# Mutations in a nanobody directed at maltose O-acetyltransferase

The target is maltose O-acetyltransferase from Streptococcus mitis.

Target sequence: MISEYQKMIAGEVYRPSDPELRALAQASRQKQSAFNKEEDPLKWAEIIKDWFGSTGQNLYINPRLVVNYGVNIHLGENFYSNWNLTMLDVCPIRIGDNAMIGPNCQFLTPLHPLDPQERNSASLLLSEIISGLEEVSLSFLE

Starting nanobody, numbered sequentially rather than by an antibody scheme: QVQLQESGGGLVQAGGSLRLSCAASGNISGAGNIGWYRQAPGKEREFVAAIDAADDIRYADSVKGRFTISRDNAKNTVYLQMNSLKPEDTAVYYCASVSSAYWGQGTQVTVSS

Every structure and binding outcome discussed here is computed, not measured.

## N33Y and V98T

N33Y with V98T likely makes the binder much looser than the starting design, the initial running best. Originally, N33 in CDR1 lies against target Y60, and V98 in CDR3 meets target P41, L42 and Y60. The variant cannot be placed reliably. Crowding by tyrosine or threonine's hydroxyl on a nonpolar surface could be responsible.

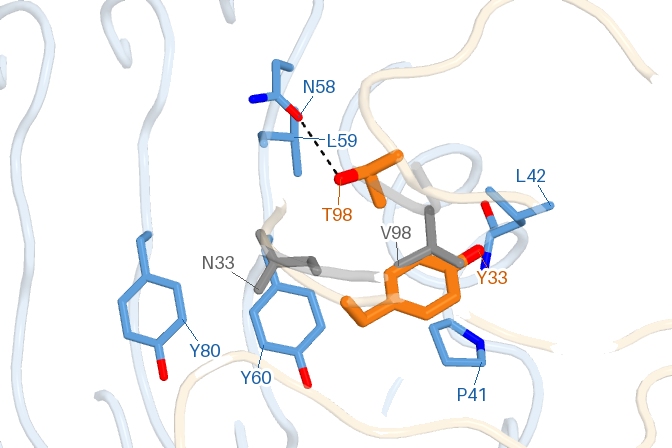
V98T and N33Y near target P41, L42 and Y60, with old side chains gray, new ones orange and target residues blue. In every panel, a dashed line is a polar contact in that particular model; the text goes by what most predictions agree on, which may be fewer bonds.

## R58G and S100T

Predicted binding, given R58G and S100T, drops sharply. R58 in CDR2 rests against target W44 and hydrogen-bonds to target N62, while S100 in CDR3 touches target N58. Glycine can supply neither arginine's reach nor its polar tip, which may explain the uncertain pose, although threonine's effect is not separable.

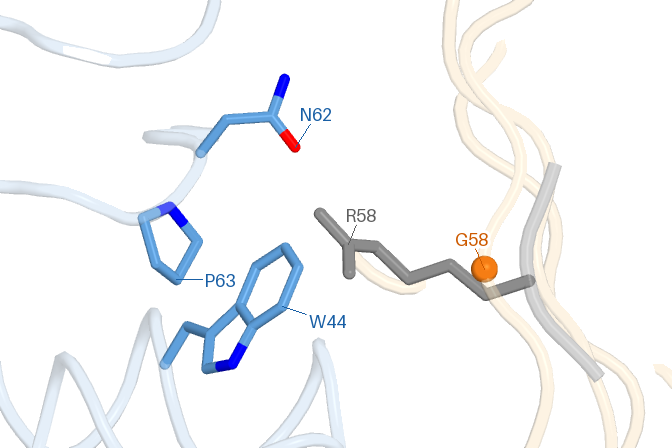
R58G with target W44, N62 and P63.

## S97P and S99Y

The S97P and S99Y changes are predicted to hurt binding severely. In CDR3, S97 only grazes the target, but S99 hydrogen-bonds to target N58, pairs backbones with target L59 and contacts target Y60. No dependable complex emerges. Proline's rigidity or tyrosine's bulk could disrupt that close backbone pairing.

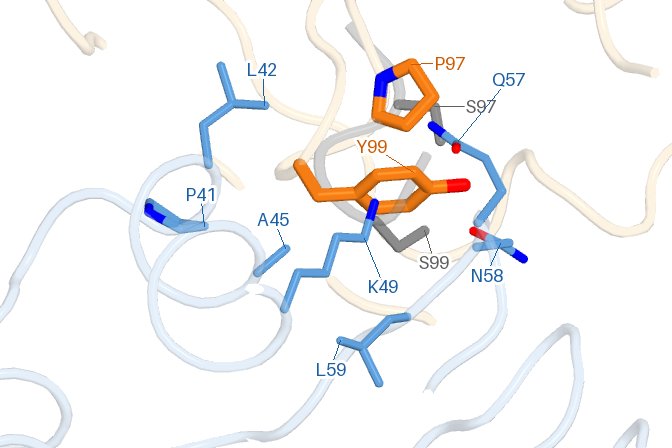
S99Y and S97P, overlaid on the earlier pose, with target L42, N58 and L59.

## S29L

According to the prediction, S29L makes the binder worse at holding the target. The backbone hydrogen bond from this CDR1 position to target N58 disappears, and leucine finds no lasting contact. Binder S99 also loses its bond to target N58 and its contact with target Y60, suggesting that the disturbance spreads to CDR3.

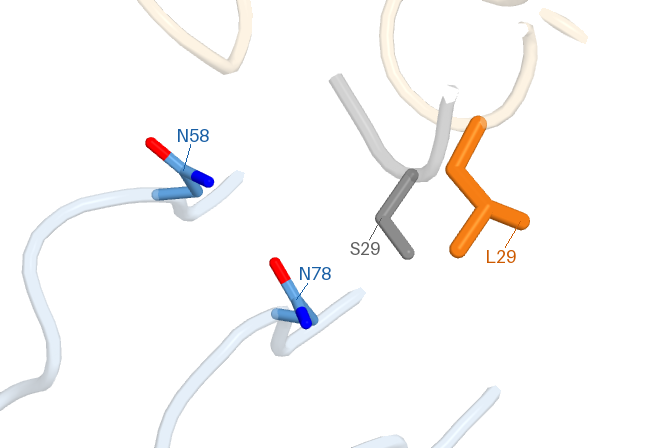
S29L with target N58 and N78.

## A54L and R58Y

Modelled binding by the A54L, R58Y variant falls far behind that of the running best. A54 in CDR2 sits against target Y80, where leucine may be too large, and tyrosine may not reproduce R58's interactions with target W44 and N62. The pose is too uncertain to distinguish these explanations.

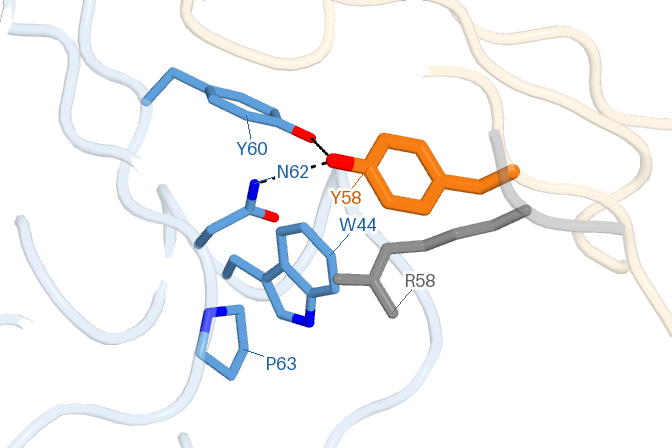
R58Y with target W44, Y60 and N62.

## S29L and V98K

S29L with V98K likely makes a far looser binder, with no settled orientation. S29L is already unfavorable alone. Lysine adds a long, charged chain where valine meets target P41, L42 and Y60, plausibly compounding the loss.

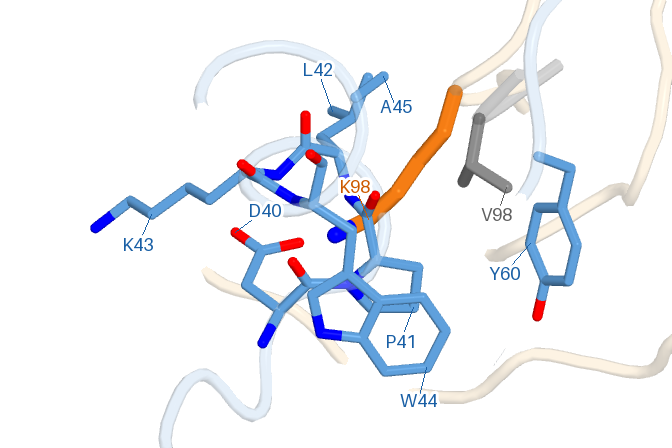
V98K, overlaid on the earlier pose, with target P41, L42 and Y60.

## N33L and V98N

With N33L and V98N, computed binding drops steeply. The pair reverses the polar and nonpolar character of two binder residues touching target Y60, and no trustworthy pose results. The surface may need each chemistry in its original place, though either mutation could cause the loss.

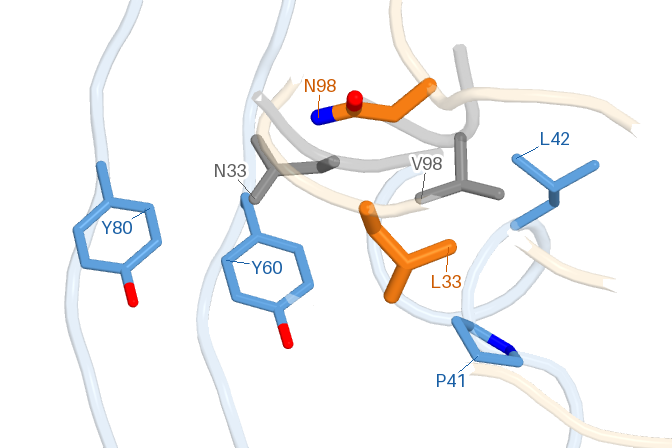
V98N and N33L with target P41, L42, Y60 and Y80.

## D52P and D56V

The D52P and D56V changes greatly hurt predicted binding. In CDR2, D52 lies against target Y60 and Y80 and hydrogen-bonds to target N62, while D56 touches target W83. Proline lacks a hydrogen-bonding side chain and restricts the loop, a possible reason for the unresolved pose, but valine may contribute.

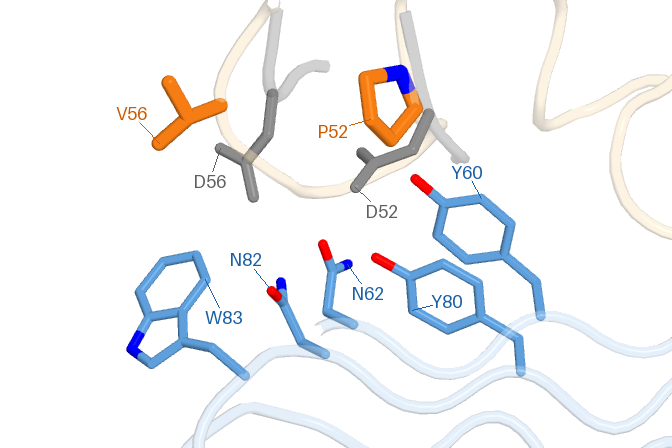
D52P and D56V, overlaid on the earlier pose, with target Y60, N62, Y80 and W83.

## S99G

The prediction has S99G making the binder better at holding the target. Glycine gives up serine's bond to target N58 and its packing against target L59 and Y60, but keeps the backbone pairing with L59 and gains a backbone hydrogen bond to target K49. Removing the side chain may let the main chain settle more favorably. This variant becomes the running best.

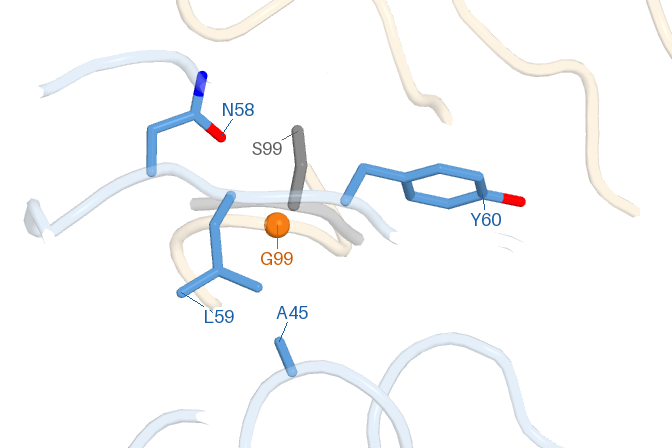
S99G with target A45, N58, L59 and Y60.

## V98W and S100W

Predicted binding by the V98W, S100W variant trails that of the running best by a wide margin. Large indole rings replace the small side chains facing target P41, L42, Y60 and N58. No credible pose is found, perhaps because the rings keep the intervening binder G99 from approaching target L59.

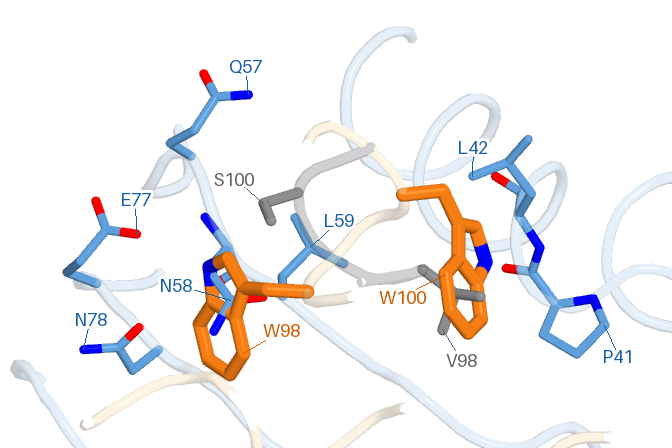
V98W and S100W, overlaid on the earlier pose, with target P41, L42, N58 and L59.

## S29Y and G30H

S29Y with G30H likely makes a tighter binder. In the running best, both CDR1 positions only brush the target. Y29 now lies against target N78 and N98 and makes a backbone hydrogen bond to target N58, which H30 also contacts. Elsewhere, binder Y102 comes to touch target Q57.

Flat, polar rings plausibly suit this amide-rich surface, and since tyrosine fits at 29, size alone cannot explain the leucine result. Neither mutation is isolated, and both are carried forward.

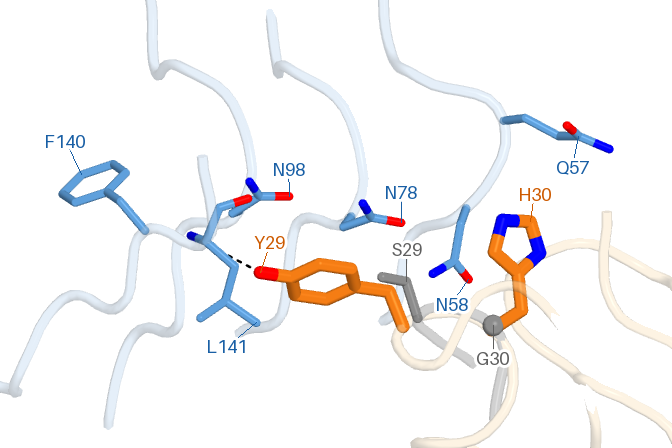
S29Y and G30H with target Q57, N58, N78 and N98.

## N33L

Given N33L alone, modelled binding drops sharply. Asparagine lies against target Y60, whereas the similarly sized leucine leaves the complex poorly defined. A flat, polar amide may fit here better than a branched hydrocarbon, though the contacts do not establish why. The earlier N33L, V98N loss therefore need not depend on V98N.

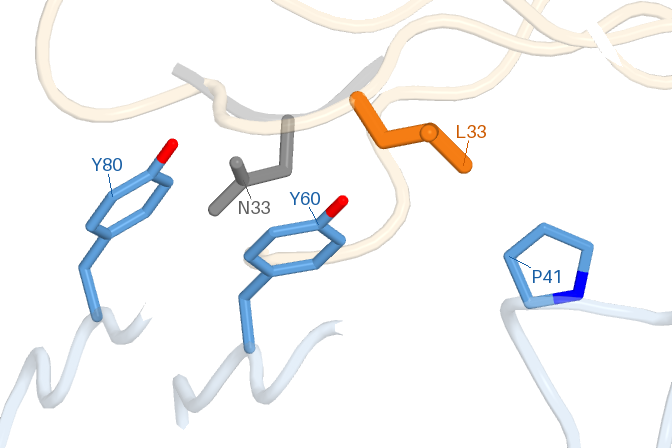
N33L with target P41, Y60 and Y80.

## D52T and G99D

The D52T and G99D changes are expected to hurt binding badly, and the binder's placement becomes unreliable. Threonine may not reach target N62 and Y80, both now hydrogen-bonded to D52. Aspartate puts a charged side chain where G99's backbone meets target K49 and L59, and the nearby lysine evidently does not rescue the pair.

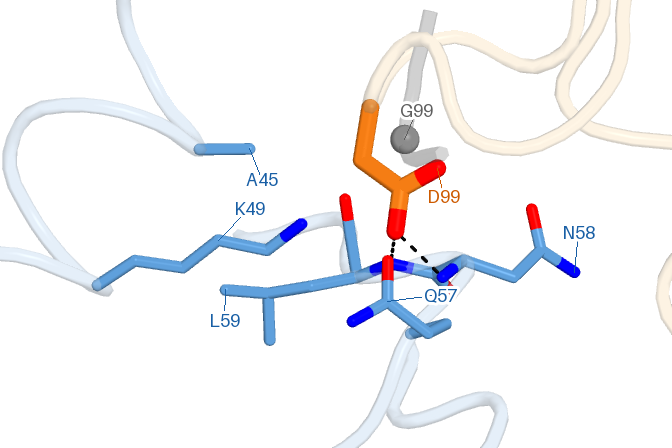
G99D with target K49, N58 and L59.

## Y29S and G99S

According to the prediction, the reversions Y29S and G99S make the binder worse at holding the target. S29 keeps the backbone bond to target N58 but loses contact with target N78 and N98. S99 recovers its earlier interactions with target N58, L59 and Y60 and loses the bond to target K49. The result agrees with both earlier gains without apportioning the loss.

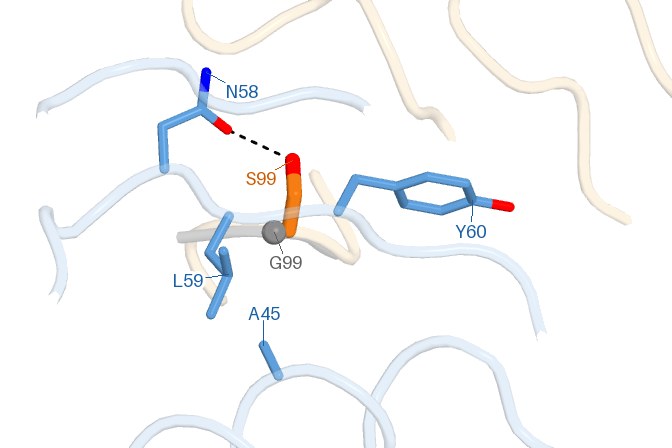
G99S with target A45, N58, L59 and Y60.

## A54Y and S100L

Computed binding by the A54Y, S100L variant lags far behind that of the running best, and its pose is indeterminate. Tyrosine may crowd target Y80, which alanine touches, while leucine brings nonpolar bulk to where serine meets target Q57 and N58. Either could account for the decline.

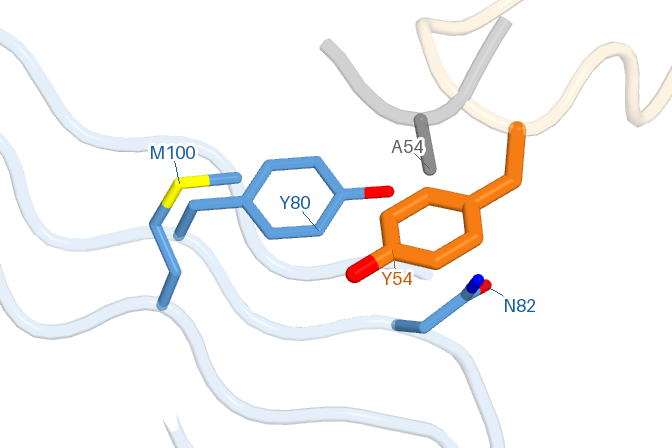
A54Y with target Y80, N82 and M100.

## V98Q

V98Q likely makes the binder far looser. Valine sits against target P41 and Y60, and glutamine alone is enough to leave the pose undetermined. Together with the paired threonine, lysine, asparagine and tryptophan variants, this suggests that the site needs a side chain both compact and nonpolar.

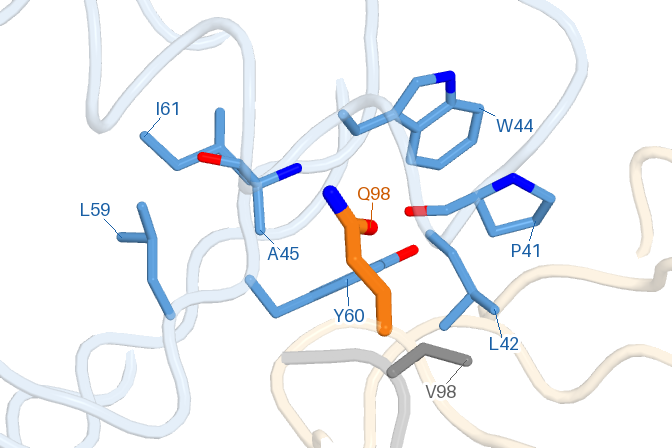
V98Q with target P41, L42 and Y60.

## G32Y and D56N

Predicted binding, given G32Y and D56N, rises. Position 32 in CDR1 has no persistent target contact before or after. N56 keeps the hydrogen bond that D56 by now makes to target N82, but loses contact with target W83. The contacts do not explain the gain, which could reflect a stiffer CDR1 or the removal of a charge. Both mutations join the running best.

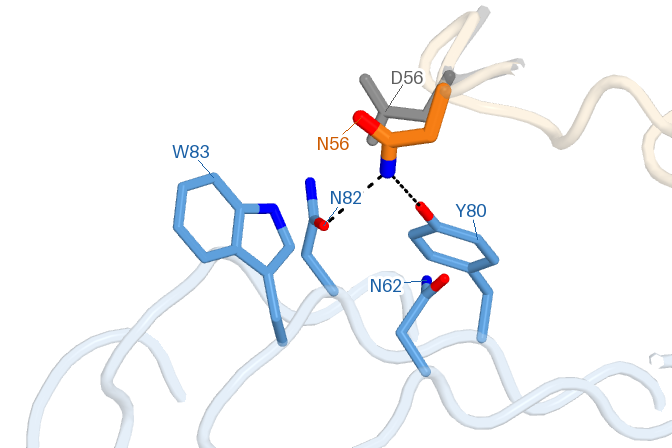
D56N with target Y80, N82 and W83.

## D52E and S100N

The D52E and S100N changes strongly hurt modelled binding, leaving no convincing pose. Glutamate preserves the charge but may overshoot aspartate's fit among target Y60, N62 and Y80. Asparagine also enlarges the side chain beside target N58, so the cause remains shared or unassigned.

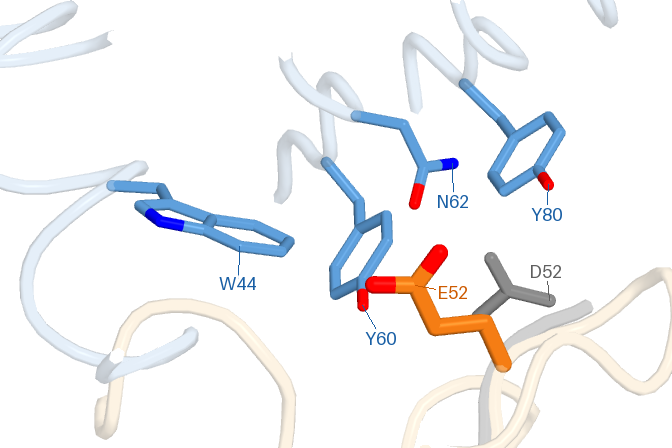
D52E, overlaid on the earlier pose, with target Y60, N62 and Y80.

## The resulting design

The best design overall carries S29Y, G30H, G32Y, D56N and S99G. It is predicted to bind far better than the starting nanobody, with a confidently modelled interface.

Final sequence: QVQLQESGGGLVQAGGSLRLSCAASGNIYHAYNIGWYRQAPGKEREFVAAIDAADNIRYADSVKGRFTISRDNAKNTVYLQMNSLKPEDTAVYYCASVGSAYWGQGTQVTVSS

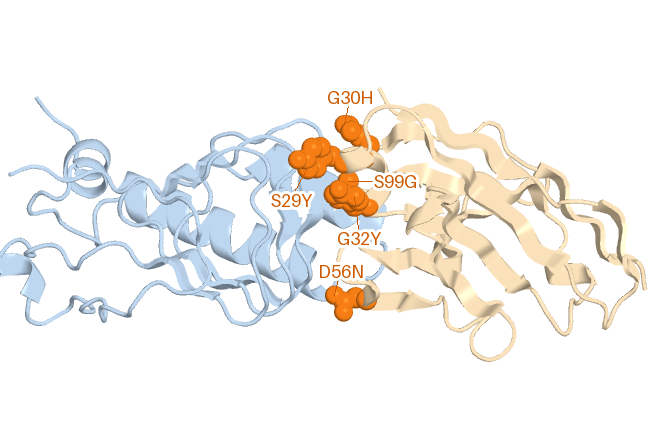
The final complex, with the target pale blue, the binder pale orange and side chains that differ from the start as orange spheres.

## What the target wants from a binder

Around target Y60, the predictions favor compact, nonpolar V98 and the small amide of N33 in the binder, each supported by a single mutation. They also favor glycine at binder position 99, whose backbone pairing with target L59 persists in the final model, although its bond to target K49 does not.

In CDR2, the favored arrangement has D52 hydrogen-bonding to target N62 and Y80, small A53 and A54 against target Y80, N56 bonding to target N82, and R58 spanning target W44 and N62. Binder S100 stays small beside target N58. These preferences are less certain, because A53 is never varied and the others change only in pairs.

At the edge formed by target Q57, N58, N78 and N98, the models favor the polar rings of binder Y29, H30 and Y102. Binder Y32 accompanies a gain without a clear contact. The unmutated framework residues Y37, F47 and W103 cover target D40, P41 and L42 with aromatic side chains, and Y37 adds hydrogen bonds.

The predictions argue against leucine at binder positions 29 and 33 and polar or bulky residues at 98. More tentatively, they disfavor enlarging 54, 99 or 100, replacing D52 or R58, and introducing proline at 52 or 97.